The target was a PqqD family protein of the HPr-rel-A system from Neptunomonas qingdaonensis.

Target sequence: MCLINMVDDSSSVFYSSVINMSTALVSIFDDMAVVHEPECDKVRVLSKSVVTVLDYLNRGNKAEDQMLELIGKYCLSLSVHEKNQDESKAYLQHLIEQGIIKKLHDSL

Starting binder sequence: MEEEEEELIEEFEKLNPGFLQALKNIYEQLAKKGDYEKAKNFLRQVLREYIKQKGLDEGREELKKEGLEILIEKLFEYLLEKFEKEEKQ

Predicted starting complex, target first:
Amino acid sequence: MCLINMVDDSSSVFYSSVINMSTALVSIFDDMAVVHEPECDKVRVLSKSVVTVLDYLNRGNKAEDQMLELIGKYCLSLSVHEKNQDESKAYLQHLIEQGIIKKLHDSL
Amino acid sequence: MEEEEEELIEEFEKLNPGFLQALKNIYEQLAKKGDYEKAKNFLRQVLREYIKQKGLDEGREELKKEGLEILIEKLFEYLLEKFEKEEKQ
Repeated sequence: MCLINMVDDSSSVFYSSVINMSTALVSIFDDMAVVHEPECDKVRVLSKSVVTVLDYLNRGNKAEDQMLELIGKYCLSLSVHEKNQDESKAYLQHLIEQGIIKKLHDSL
Repeated sequence: MEEEEEELIEEFEKLNPGFLQALKNIYEQLAKKGDYEKAKNFLRQVLREYIKQKGLDEGREELKKEGLEILIEKLFEYLLEKFEKEEKQ
């Protein structure tokens, strides 16, 4: 069951995980993780920080300000996330380009 | 090319014992289910992604596409031999 918060009438941009973390096989080593998606037989090597963000996305889609907060907290240093939203935006775009997070505009 | 391959293999073995264990854990789960081809494919894909992450800067000219595939194949054979030795205990 997927919760969608599309009834808010401001900008309807949300983000979701491409990886179904509920079914993925995850094995941790140091600060990294090997993630295997059994249904599509796809493997990725991600940081534990990114896996943490994906776990949050697995529980519900996030708006951009929520995404930037998560990325700043878990993927960047605390001192950086308070001072520079541009770095969090660049990181988010990087994850989208890697095909790990997808941007939802107006899905049917 | 051979010097780069030997350097990467040695660094790979020395720096990531936890990574090898993580790969072995997933490999064994797939192999135990009888999905041997999936287990091999898993290792090959992981090695490709790992090498890409270590050399994500496009400034590594010594790793051409053909050289990368050769390196993946050598690392794959190394891992399979290592896993088989550990399994015989």

All structures, and the effects of all sequence changes, were inferred from computational predictions rather than measured.

## Step 1: Leu23Ile

Leu23 lay in helix 2 of the starting binder, which had no reliably predicted position on the target. Taken on its own, Leu23Ile appeared binding-neutral in the prediction. Ile23 only grazed the target's Val34, and the starting design remained the parent sequence.

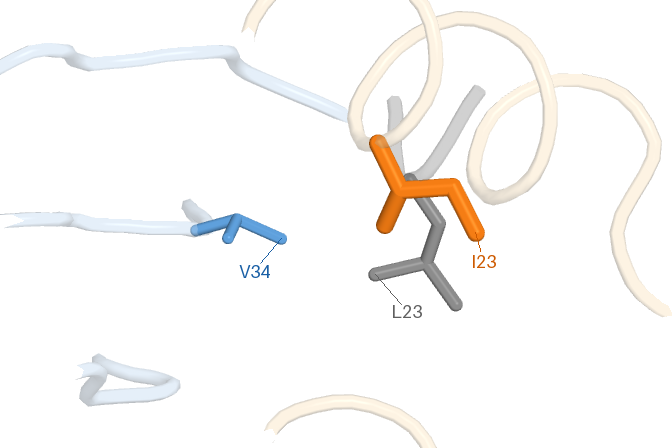
Leu23Ile beside the target's Val34, with the old side chain in gray, the new one in orange and target residues in blue. Each close-up shows one of several predicted models, with close polar atoms joined by dashes; the text goes by what most predictions agree on, which may be fewer bonds.

## Step 2: Lys38Met

Lys38, in binder helix 3, likewise had no dependable contacts. With Lys38Met introduced, the predicted affinity for the target rose. Met38 packed against the target's His36 and Pro38, whose rings probably suited a flexible, nonpolar side chain better than a charged one. This variant became the parent sequence.

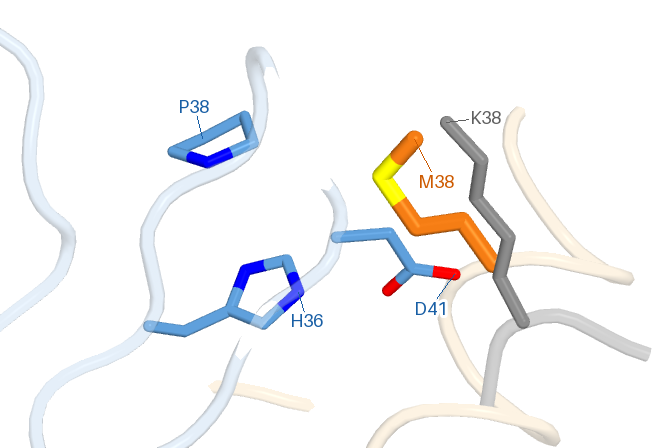
Lys38Met with the target's His36, Pro38 and Asp41.

## Step 3: Lys54Leu

Lys54, further along helix 3, made no persistent contact with the target. The thing to know about Lys54Leu is that it left the modelled interaction essentially alone. Leu54 did not engage the target either, and the mutation was not kept.

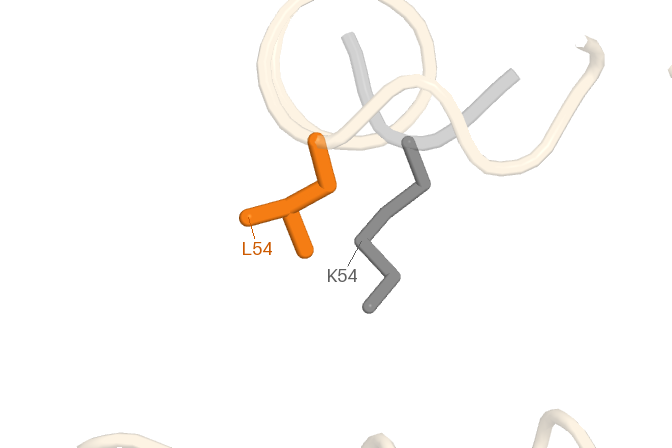
Lys54Leu, with the old binder laid onto the new pose and no target residue near enough to draw.

## Step 4: Gln45Val

The binder's Gln45, in helix 3, hydrogen-bonded to the backbone of the target's Asp41 and Val43 and to the Asp41 side chain, and also packed against Val43. If the binder took on Gln45Val, its engagement was predicted to be severely impaired. The variant could not be placed with confidence and was dropped. Valine's short, nonpolar side chain cannot form hydrogen bonds, which probably cost the binder its hold on this target strand.

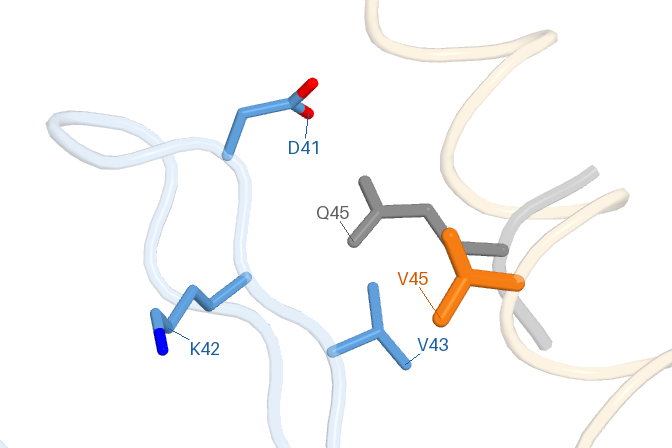
Gln45Val with the target's Asp41, Lys42 and Val43.

## Step 5: Asn41Leu

The binder's Asn41, one helical turn earlier, only brushed the target's Asp41. Taken on its own, Asn41Leu appeared to disfavor predicted binding strongly. No reliable binding mode remained, and the mutation was rejected. Leucine may have been a poor neighbor for the carboxylate, although so light a contact did not fully explain the loss.

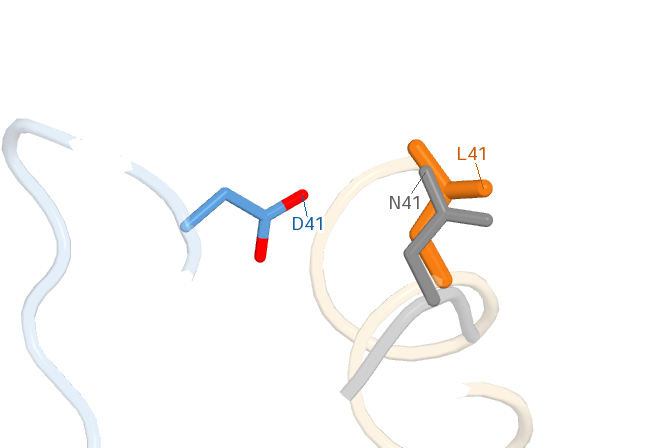
Asn41Leu near the target's Asp41, with the variant laid onto the earlier design's pose.

## Step 6: Phe42Val

Phe42, in binder helix 3, packed against the target's Val34, His36 and Val43. With Phe42Val introduced, the computed affinity fell sharply. The binder's placement became uncertain, probably because valine was too small to span strand residues that the aromatic ring had covered together. Phe42 was retained.

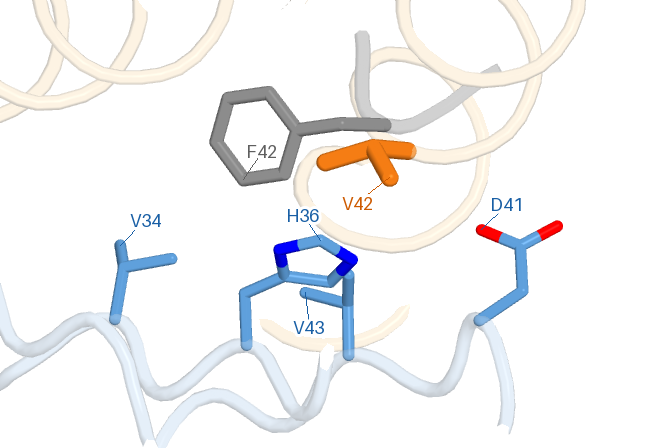
Phe42Val with the target's Val34, His36, Asp41 and Val43.

## Step 7: Ile26Met+Gln45Trp+Val46Ser

Ile26, in binder helix 2, rested on the target's Leu25, Ser27 and Val34. In helix 3, Gln45 made its hydrogen bonds and Val46 packed against the target's Val43. The thing to know about this combination is that it greatly weakened the modelled interaction. It yielded no trustworthy arrangement and was discarded. Losing the glutamine's bonds was a plausible cause, given step 4, but no mutation could be singled out.

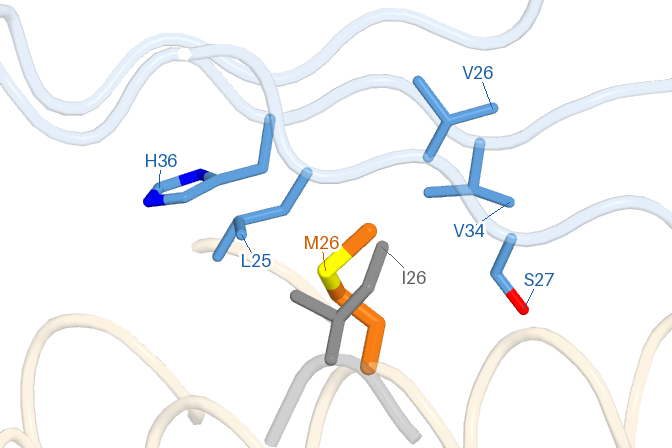
Ile26Met with the target's Leu25, Val26, Ser27, Val34 and His36.

## Step 8: Asp35Gln+Lys52Thr+Phe76Met

The binder's Asp35 lay in a loop, Lys52 in helix 3 and Phe76 in helix 4, and none was in steady contact with the target. If the binder took on all three mutations, its engagement was predicted to be enhanced. The new residues made no lasting target contacts either, so contacts did not explain the gain, and no one mutation could be credited. All three entered the parent sequence.

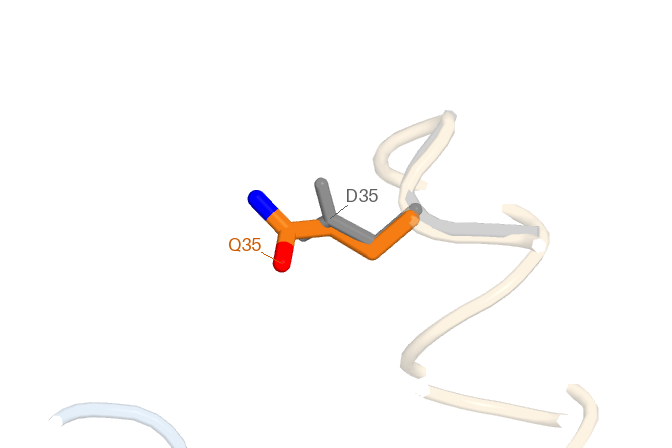
Asp35Gln, with no target residue near enough to draw.

## Step 9: Phe19Gln

Phe19, in binder helix 2, packed against the target's Phe29 and Val34. Taken on its own, Phe19Gln appeared highly unfavorable to predicted binding. The variant had no well-defined position on the target and was set aside. A polar amide was presumably a poor substitute for a broad aromatic ring on this hydrophobic patch.

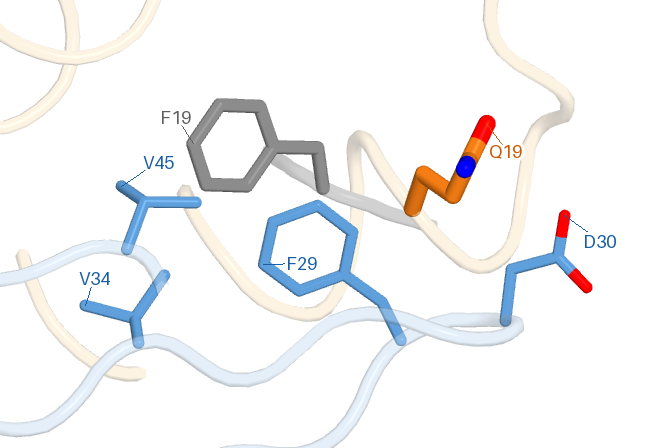
Phe19Gln with the target's Phe29, Asp30, Val34 and Val45.

## Step 10: Met1Asn

Met1, at the binder's N-terminus, had no stable target contact. With Met1Asn introduced, the predicted affinity held steady. Asn1 made none either. Elsewhere, the binder's Asn16 and Asn41 gained hydrogen bonds to the target's Asp30 and Asp41, respectively, while the binder's Ala22 lost a backbone hydrogen bond to the target's Ser27. The parent sequence was unchanged.

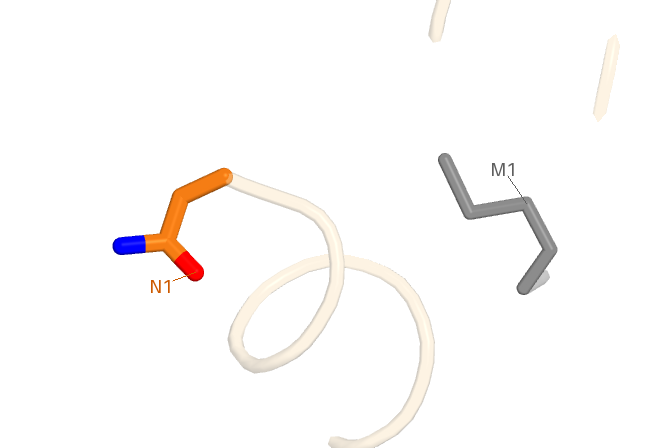
Met1Asn, with the old binder laid onto the new pose and no target residue near enough to draw.

## Step 11: Val46Ala

Val46, in binder helix 3, packed against the target's Val43. The thing to know about Val46Ala is that it greatly strengthened the modelled interaction. Ala46 touched the target's Val34, Val43 and Val45 only lightly. However, the binder's Glu49 now packed against the target's Val45, and its Tyr50 against Phe29 and Val45, although the Ala22 backbone bond to Ser27 was lost. The smaller side chain, which also favors helices, may have let helix 3 settle against the strands and bring its next turn into contact. This variant became the parent sequence.

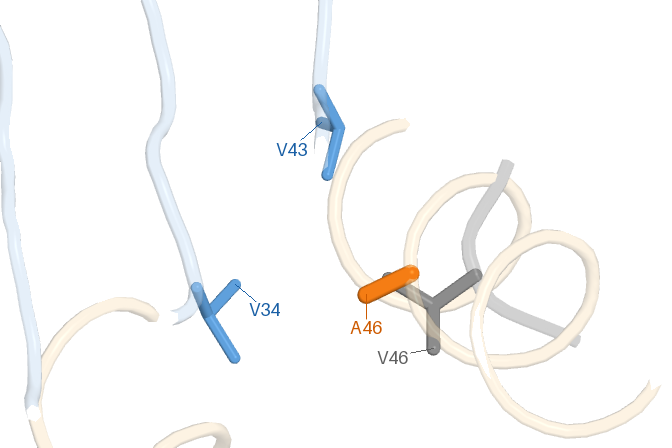
Val46Ala with the target's Val34 and Val43.

## Step 12: Gln45Lys

In this parent sequence, Gln45 hydrogen-bonded to the backbone of the target's Asp41 and Val43 and packed against Val43. If the binder took on Gln45Lys, its engagement was predicted to be preserved. Lys45 kept the packing and the Asp41 backbone bond, and traded the Val43 backbone bond for a salt bridge with Asp41. Unlike valine, lysine offered reach and a hydrogen-bond donor, which probably explained the tolerance. It was not adopted.

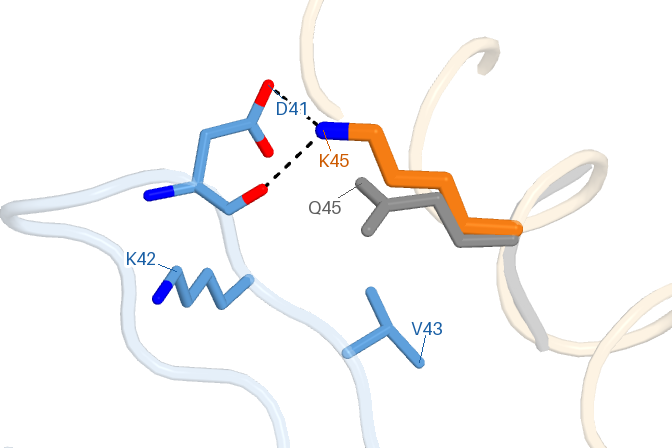
Gln45Lys with the target's Asp41, Lys42 and Val43.

## Step 13: Ile26Leu+Asn41His+Tyr50Gln

The binder's Ile26 packed against the target's Leu25, Ser27 and Val34, its Asn41 grazed Asp41, and its Tyr50 covered Phe29 and Val45. Taken together, these mutations appeared to disfavor predicted binding heavily. The variant could not be positioned reliably and was rejected. Removing the tyrosine ring, reshaping residue 26 or enlarging residue 41 could each have contributed.

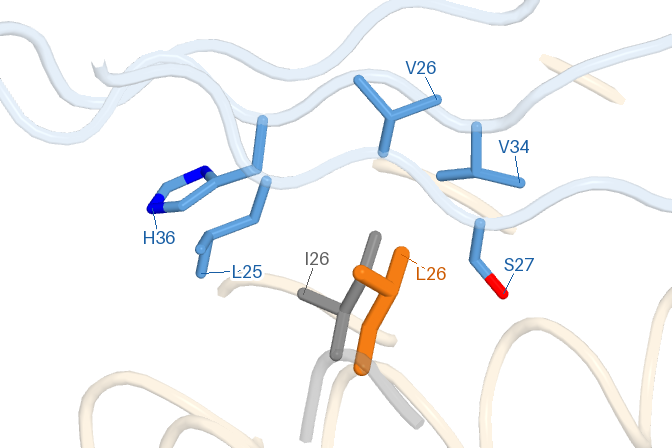
Ile26Leu with the target's Leu25, Val26, Ser27, Val34 and His36.

## Step 14: Lys40Glu+Gln45Lys+Glu58Val

Of these helix 3 residues, only Gln45 consistently touched the target, at Asp41 and Val43. With the three mutations introduced, the computed affinity stayed about level. Lys45 repeated its contacts from step 12, including the salt bridge, while Glu40 and Val58 formed no steady ones, which probably explained the similar result. The parent sequence stood.

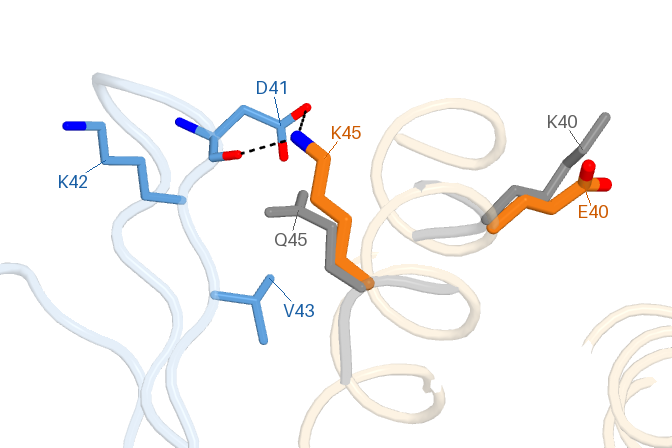
Gln45Lys and Lys40Glu with the target's Asp41, Lys42 and Val43.

## Step 15: Leu23Ile

The binder's Leu23 now packed against the target's Val34. The thing to know about Leu23Ile is that, as in step 1, it left the predicted interaction much as it was. Ile23 met Val34 more lightly, and the binder's Ala22 regained its backbone bond to the target's Ser27. Either aliphatic side chain seemed adequate, and leucine was retained.

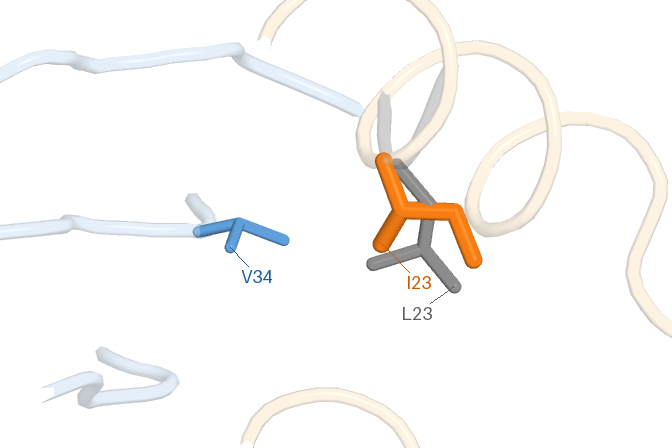
Leu23Ile with the target's Val34.

## Step 16: Arg60Gln

Arg60, in a binder loop, had no sustained target contact. If the binder took on Arg60Gln, its engagement was expected to be preserved. Gln60 also lay outside the interface, so the lost charge apparently mattered little. The mutation was not carried forward.

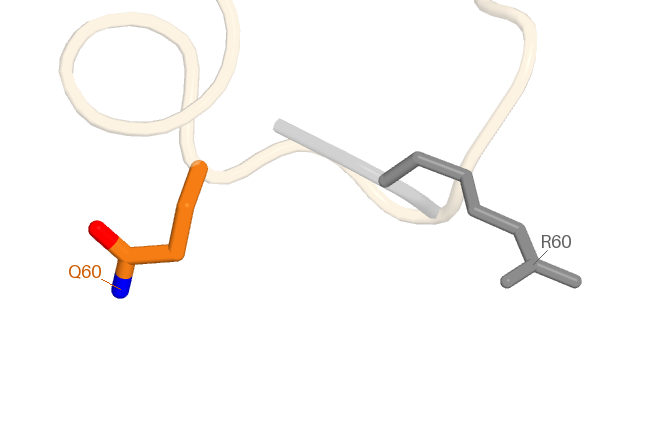
Arg60Gln, with the old binder laid onto the new pose and no target residue near enough to draw.

## Step 17: Phe19Leu+Met38Val+Glu49Met

The binder's Phe19 packed against the target's Phe29 and Val34, its Met38 against His36 and Pro38, and its Glu49 against Val45. Taken together, the mutations appeared to disfavor predicted binding strongly. Leu19 kept only Phe29, Val38 merely skimmed His36 and Asp41, and Met49 packed on Val43 instead of Val45. Tyr50 lost both its packing contacts, and Gln45 its bond to the Val43 backbone. The interface seemed to have loosened throughout, though no single mutation could be blamed, and the variant was dropped.

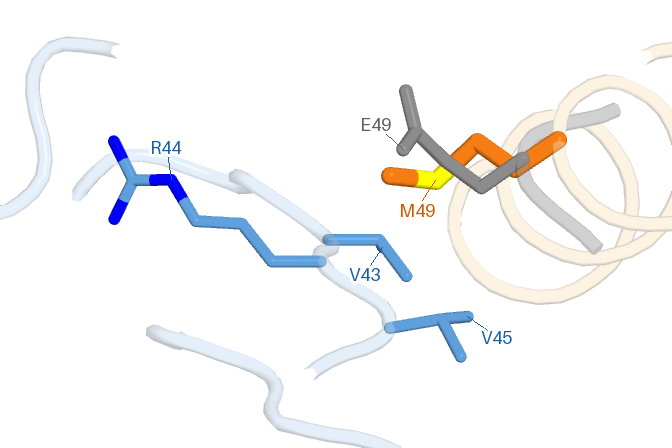
Glu49Met with the target's Val43, Arg44 and Val45.

## The resulting design

The best design was that of step 11, carrying Asp35Gln+Lys38Met+Val46Ala+Lys52Thr+Phe76Met. It had a confidently modelled interface and was predicted to bind far better than the starting design.

Final binder sequence: MEEEEEELIEEFEKLNPGFLQALKNIYEQLAKKGQYEMAKNFLRQALREYITQKGLDEGREELKKEGLEILIEKLMEYLLEKFEKEEKQ

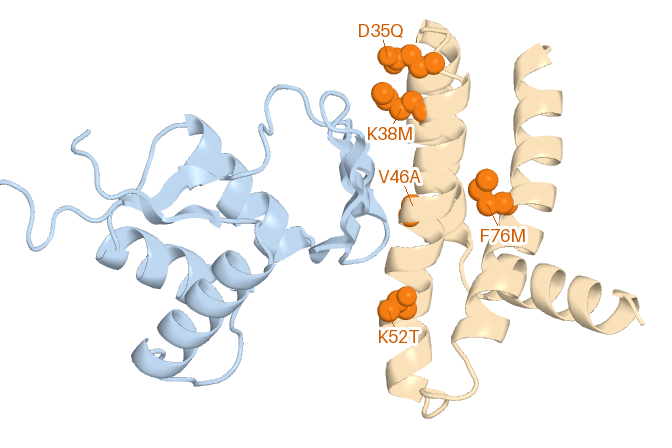
The whole final complex, with the target in pale blue, the binder in pale orange and side chains that differ from the start as orange spheres.

The predictions favored a binder that laid helices 2 and 3 across the target's largely hydrophobic strands. Large aromatic residues suited binder position 19, over the target's Phe29 and Val34, and position 42, over Val34, His36 and Val43. Methionine was preferred to lysine at position 38, beside the target's His36 and Pro38. The binder's Ala22, Leu23, Ile26, Gln29 and Leu30 extended the packing toward the target's Leu25 and Ser27, with isoleucine tolerated at position 23, and its Asn25 hydrogen-bonded to Ser27.

Along the target strand from Asp41 to Val45, the predictions favored a long hydrogen-bond donor, glutamine or lysine, at binder position 45, and the small alanine at position 46. In that arrangement, the binder's Glu49, Tyr50 and Gln53 packed against the target's Val45, and Gln53 also bonded to its backbone, although their individual contributions were not isolated. The predictions argued against a polar amide at binder position 19, a small side chain at 42, a short nonpolar one at 45, and leucine in place of Asn41 beside the target's Asp41.